# Tuning a nanobody against a bacterial integron cassette protein

The target, a bacterial integron cassette protein: MNSKKPGASISPVEVVQIFGDGLQIRTHQGEFFLSYDDFPWFLDAPVGALRNVEEPAPGHFHWPELDVDLTDEMLAHPERFPLKSRL

The starting nanobody, numbered sequentially along its chain: QVQLVESGGGLVQAGGSLRLSCAASGSISKIDLMGWYRQAPGKERELVAAITRRGSTKYADSVKGRFTISRDNAKNTVYLQMNSLKPEDTAVYYCNFLVQFTRDGSPVFEDYWGKGTPVTVSS

Modelled complex:
Amino acid sequence: MNSKKPGASISPVEVVQIFGDGLQIRTHQGEFFLSYDDFPWFLDAPVGALRNVEEPAPGHFHWPELDVDLTDEMLAHPERFPLKSRL
Amino acid sequence: QVQLVESGGGLVQAGGSLRLSCAASGSISKIDLMGWYRQAPGKERELVAAITRRGSTKYADSVKGRFTISRDNAKNTVYLQMNSLKPEDTAVYYCNFLVQFTRDGSPVFEDYWGKGTPVTVSS
């Protein structure tokens, strides 16, 4: 029997890989590398929590175990947000 | 309207300690990131410390081991405990909050800055 939950494997958003300095995700827009420098919400998070991502509305991504919300804009333009725009 | 108010700055001798506070006025449901920046005369503003809602922290190398950031989510307040202060820490300190709102079922993020609180460390 499949050890992965069937519904989770067909999610339109997925975490492709987790690295020591960030995570790679895939969306309908493509693949994005979310470094922990640019996306500090994921620092020190358990691997299982990082893998558990949902898309409750188009272009809105939610990690329920971390209570993190990201948007398409944040993935595409991280420089527009405070920690990325620091001097 | 959301306004950030810093307090706790002042004049202190080298080796001393200060504790900065920054609180948001108004009702805010979700603050994703809180941070402290500083700007010394003639220099660019630099990140000092940041803390996420989950409590993960990031510090500038120049303050690691001496400064501690913390947050009180019930009071929408961030703190910066500054120990072993040096004259090089002299600057105006600003707090910054990244606030999440919901509009039409989607997250919208806005960033707020305080007016600054001066810190002077004398030798």

All structures and binding outcomes here were computed by a predictive model, and none was measured in the lab.

## CDR2 beside the target's L43 and D44

The first variant paired S56G with T57S in the binder's CDR2, and predicted binding was stronger than for the starting design. S56 had leaned against the target's L43 and hydrogen-bonded to its backbone and to D44, while T57 had made no lasting contact. The new glycine and serine only grazed those two residues. Elsewhere, the binder's K30 gained a hydrogen bond to the backbone of target D67, and its T52 moved from target P40 to W41. Smaller side chains may have let the loop settle more comfortably, though neither mutation was tested alone. This variant became the parent, the running best on which further mutations were made.

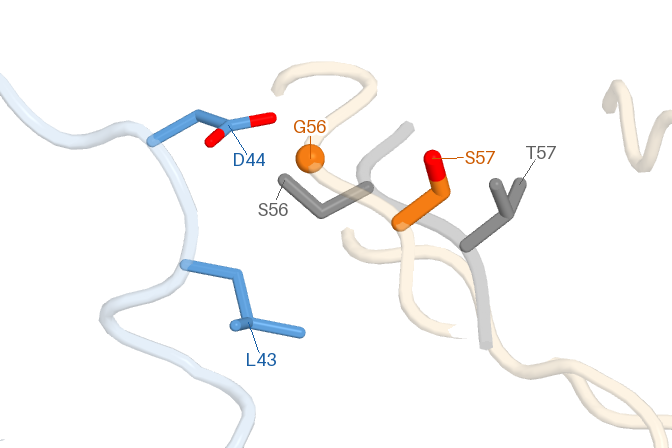
S56G and T57S beside the target's L43 and D44, with old side chains in gray, new ones in orange and target residues in blue. These views use one predicted model apiece and draw its polar contacts as dashes; a bond that most other predictions lack is treated as absent in the text.

## The surface around the target's W41 and M74

F109L, in CDR3, was predicted to weaken binding sharply. The parent's phenylalanine had rested against the target's D69 and M74, and with leucine the model could not place the nanobody reliably. Leucine is also hydrophobic, so the loss suggested that this position needed the reach or flat face of an aromatic ring.

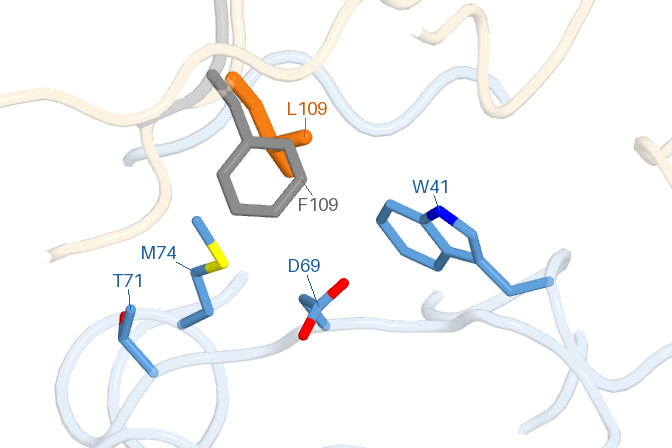
F109L with the target's W41, D69, T71 and M74.

Combining L33W, F109I and D111E gave a variant far inferior by the score. In the parent, CDR1's L33 had touched the target's P40 and W41, F109 had met D69 and M74, and D111 had skimmed P82. No dependable complex emerged. Losing the ring at 109 was one plausible cause, and crowding by tryptophan at 33 was another.

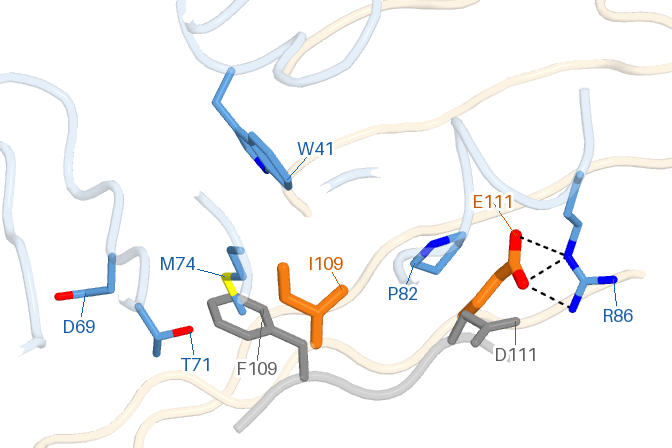
F109I and D111E with the target's W41, D69, M74 and P82.

With T52S and F109I together, predicted affinity fell steeply. Serine removed a methyl group from a CDR2 residue that had lain against the target's W41, and isoleucine again replaced the ring next to M74. The binding mode became uncertain, as it had whenever position 109 turned aliphatic, so the result said little about T52S itself.

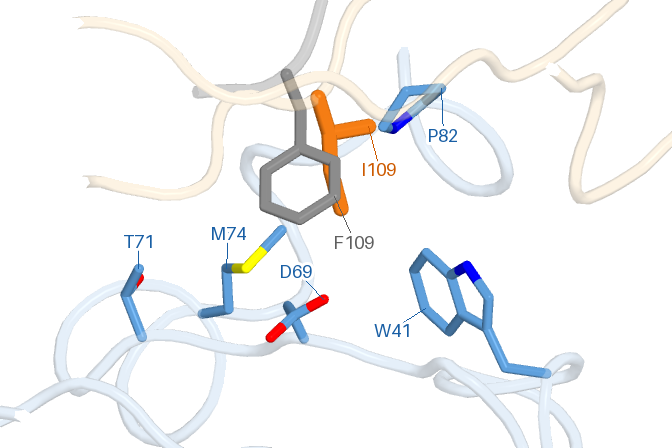
F109I with the target's W41, D69, T71 and M74.

The single mutation L33I was predicted to strengthen binding. Isoleucine touched the same target residues as leucine had, P40 and W41, so the contacts did not explain the gain. Its branch lies closer to the backbone, which may have fitted those two rings better or steadied CDR1. I33 was carried forward in the new parent.

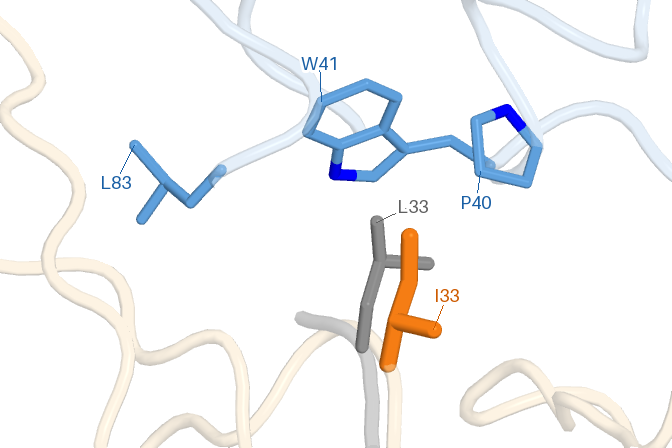
L33I with the target's P40, W41 and L83.

## The target's D69 and the edges of the site

Predicted binding was much weaker with Q100Y. This CDR3 glutamine had sat against the target's D69 and hydrogen-bonded to it, a natural pairing of an amide donor with an acidic residue. Tyrosine left the model without a trustworthy arrangement of the two proteins. It can also donate a hydrogen bond, but its long, rigid ring probably could not present the donor in the same place.

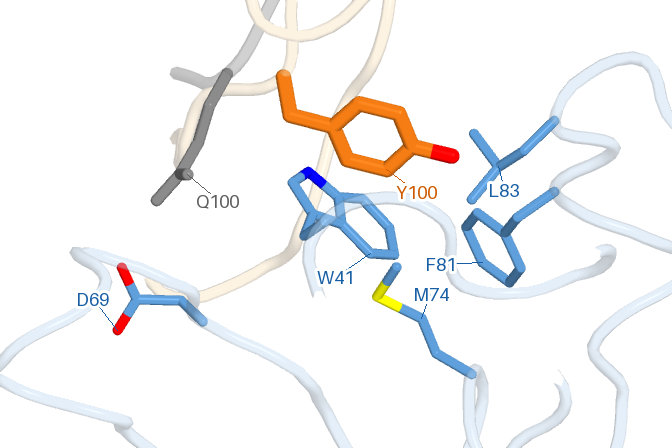
Q100Y with the target's W41, D69, M74 and F81.

The trio D32L, G56Y and S106I decreased predicted affinity. In CDR1, leucine kept D32's contact with the target's W41 but could not reproduce its hydrogen bond. Y56 lay against target L43 and D44, while CDR3 position 106 stayed clear of the target before and after.

The nanobody also shifted. Its R54 picked up target A45 and P46, and its K30 pressed closer to D67, but I33 and T52 both lost W41, and T52 lost L43 as well. New contacts at the edge apparently did not make up for a looser hold on the tryptophan.

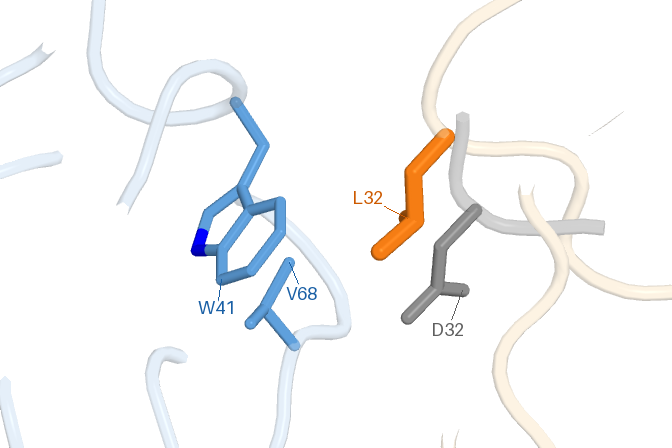
D32L with the target's W41 and V68.

## CDR2 along the target's P40 and L66

A50L, R54N and S106L together produced a variant superior by the score. In CDR2, A50 had made no steady contact, whereas the longer leucine reached the target's P40, a suitably nonpolar partner. N54 kept arginine's contact with target L66 and added a hydrogen bond to its backbone, a job that suits a short amide. L106 only brushed target H60.

The binder's R53 also gained a hydrogen bond to the backbone of target D67, while its T52 lost touch with L43. The new CDR2 contacts offered a reasonable explanation, but no single mutation could be credited. All three passed into the next parent.

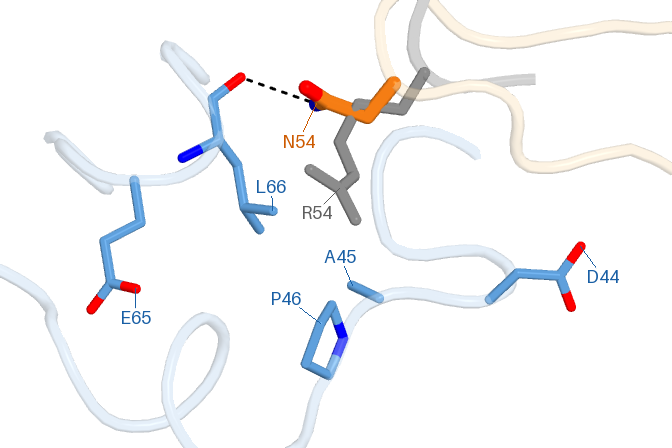
R54N with the target's D44, A45, E65 and L66.

Placing methionines side by side, G56M and S57M, greatly weakened predicted binding. M56 made fuller contact with the target's L43 than glycine had, but M57 only grazed L43 and lost the backbone hydrogen bond that S57 had made to D44.

Across the interface, the binder's T52, N54 and F109 gained contacts with target P40, W41 and D69, respectively. Meanwhile, K30 lost its hydrogen bond to the backbone of target D67, R53 lost its close fit against that residue, and D32 lost its hydrogen bond to W41. The added bulk seemed to disturb polar contacts well beyond the mutated turn.

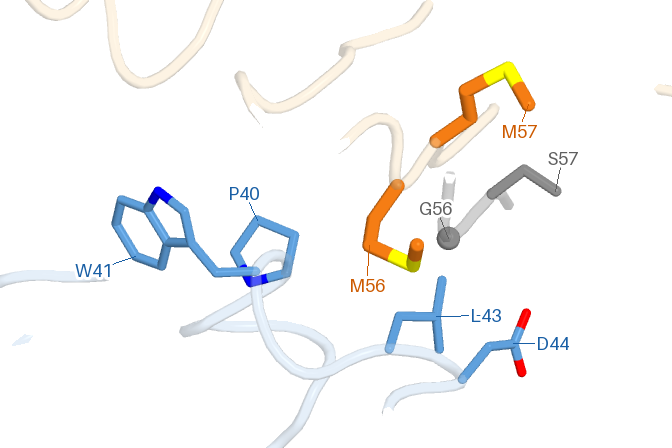
G56M and S57M with the target's P40, W41, L43 and D44.

Restoring two starting residues with I33L and L50A made the design far inferior by the score. L33 still touched the target's P40 and W41 and even added L83, but A50 no longer reached P40. The result agreed with the earlier preference for isoleucine at 33 and suggested that covering P40 from both CDR1 and CDR2 was useful, although the two effects were not separated.

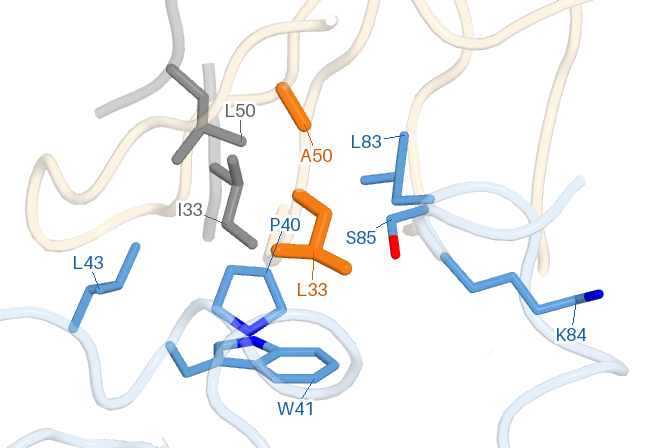
I33L and L50A with the target's P40, W41 and L83.

## CDR3 across the target's H60 and D69

L106S with F109Y left predicted affinity essentially unchanged, and the parent was retained. Serine gave up leucine's faint contact with the target's H60. Tyrosine preserved the ring's contacts with target W41 and M74 and added a hydrogen bond to the backbone of D69. Set beside the leucine and isoleucine variants, this supported a need for an aromatic ring at 109. The extra bond brought no visible benefit, unless the change at 106 offset it.

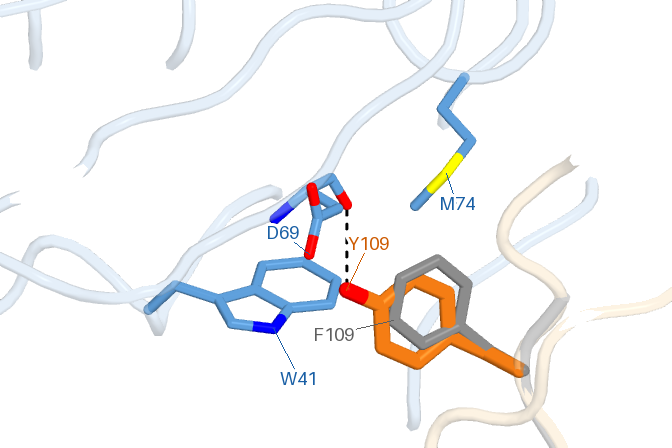
F109Y with the target's W41, D69 and M74.

When G56L, L106W and P107N were combined, predicted binding became much weaker. G56 and L106 had made only glancing contacts, but the binder's P107 had nestled against the target's H60, D69 and T71. The variant had no reliable docked position. Replacing proline removed both a compact contact surface and a restraint on the loop's shape, though the two larger side chains could also have interfered.

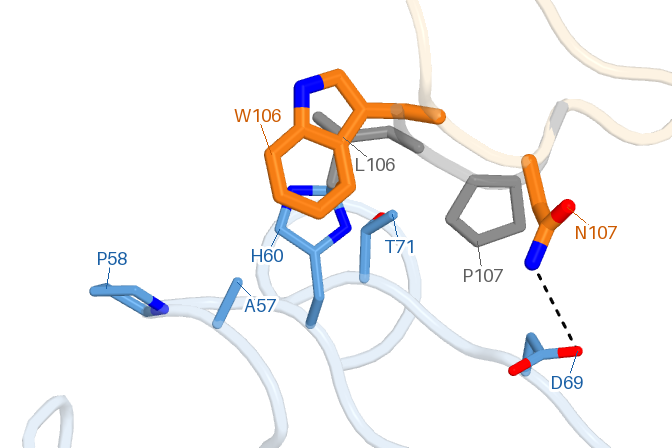
P107N and L106W with the target's P58, H60, D69 and T71.

## Where the loops meet the target's P40, W41 and D69

A large drop in predicted affinity followed L50W, G55N and Q100W. In the parent, L50 had covered the target's P40, G55 had just reached D44, and Q100 had hydrogen-bonded to D69. The model could not settle on a convincing complex. Tryptophan at 100 may have posed the same problem as tyrosine, but bulk at 50 or the loss of glycine's flexibility at 55 could have contributed.

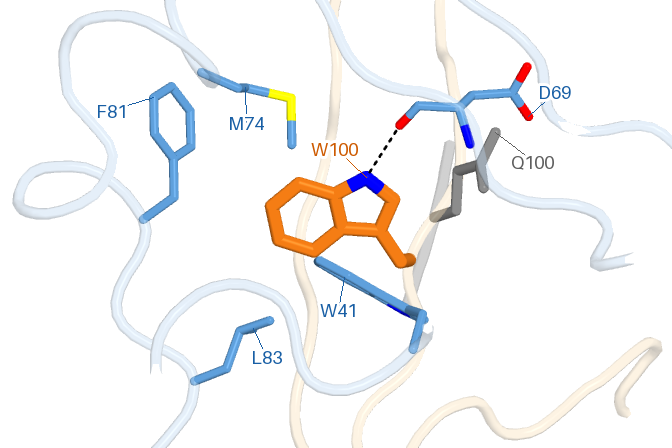
Q100W with the target's W41, D69, M74 and F81.

D32W, T52M and Q100K were likewise predicted to weaken binding severely. They replaced two small binder residues that had touched the target's W41, one of them through a hydrogen bond, along with the glutamine bonded to D69. Where this variant would sit remained unclear. Lysine might look like a good partner for aspartate, but any such attraction did not rescue a design that probably also crowded W41.

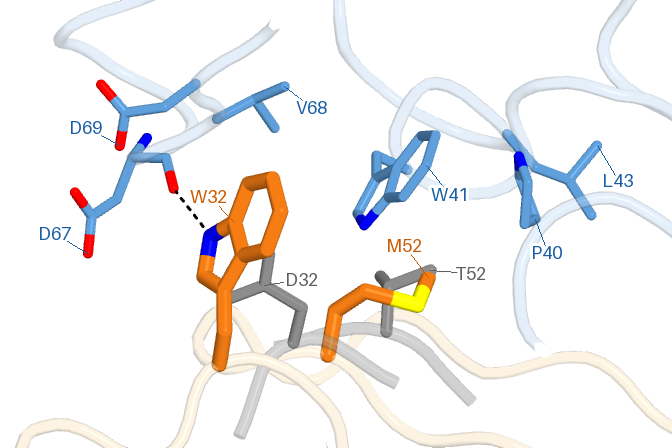
D32W and T52M with the target's P40, W41, D67 and D69.

On its own, Q100I was far inferior to the parent by the score. Isoleucine could not hydrogen-bond to the target's D69 and leaned on W41 instead. The nanobody moved: its I33 and L98 lost W41, and its P107 left target H60 for M74 and F81, the latter also touched by F109. Glutamine thus appeared to hold the loops in register, which neither an aromatic nor an aliphatic replacement had managed.

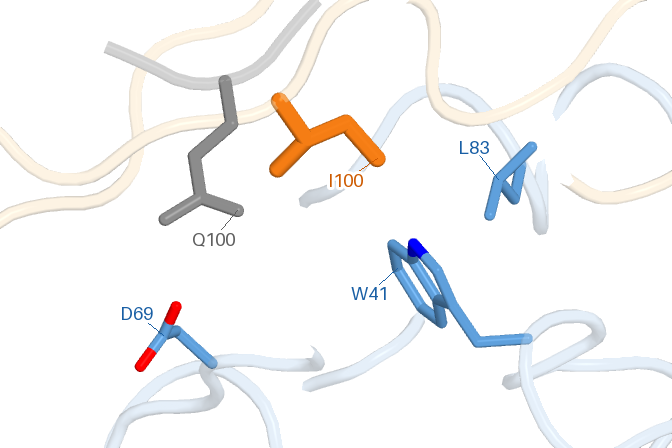
Q100I with the target's W41, D69 and L83.

Predicted binding was far weaker for L50A, G56L and L106Q. Alanine removed the side chain that had reached the target's P40, leucine added bulk where glycine had skimmed L43 and D44, and glutamine replaced a leucine at the fringe of H60. No credible binding mode was found. The CDR2 mutations were the likelier causes, since each echoed earlier losses, but neither was isolated.

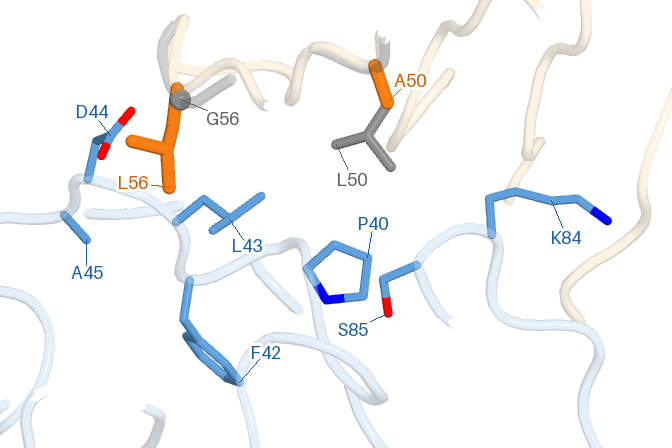
L50A and G56L, laid onto the parent's pose, with the target's P40, L43 and D44.

## The resulting interface

The best design overall carried L33I, A50L, R54N, S56G, T57S and S106L. Its predicted binding was far stronger than that of the starting nanobody, and its interface was modelled with confidence.

Its sequence: QVQLVESGGGLVQAGGSLRLSCAASGSISKIDIMGWYRQAPGKERELVALITRNGGSKYADSVKGRFTISRDNAKNTVYLQMNSLKPEDTAVYYCNFLVQFTRDGLPVFEDYWGKGTPVTVSS

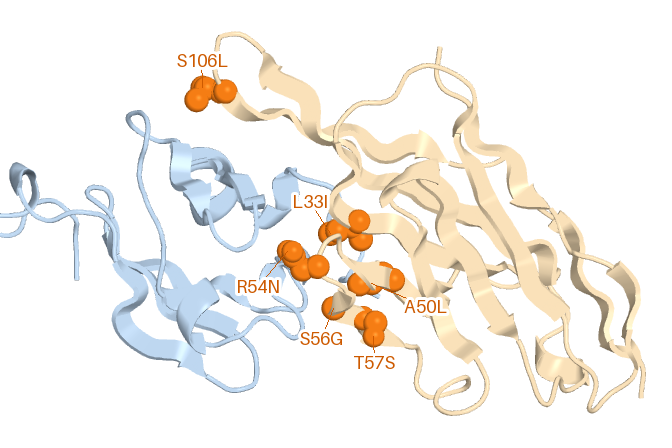
The whole final complex, with the target in pale blue, the binder in pale orange and side chains that differ from the start as orange spheres.

The predictions favored a close, mostly nonpolar fit around the target's P40 and W41. The binder supplied isoleucine at 33, leucines at 50 and 98, threonine at 52 and an aromatic ring at 109 that also reached target M74, with D32 adding a hydrogen bond to W41.

The target's acidic D67 and D69 took polar partners: glutamine at binder position 100, and salt bridges from K30 and R53, which were never varied. The favored design also had N54 bonded to the backbone of target L66, and P107 against H60, D69 and T71. At the rim, the binder's K58 paired with target D37, while its D111 and framework residues met K84 and L87.

The predictions argued most clearly against replacing the binder's Q100 or putting an aliphatic residue at 109. Less directly, because those mutations always came in combinations, they disfavored bulk at 56 and alanine in place of L50. Overall, they favored a small CDR2 turn, good coverage of the target's P40 and W41, and intact hydrogen bonds to its D67 and D69.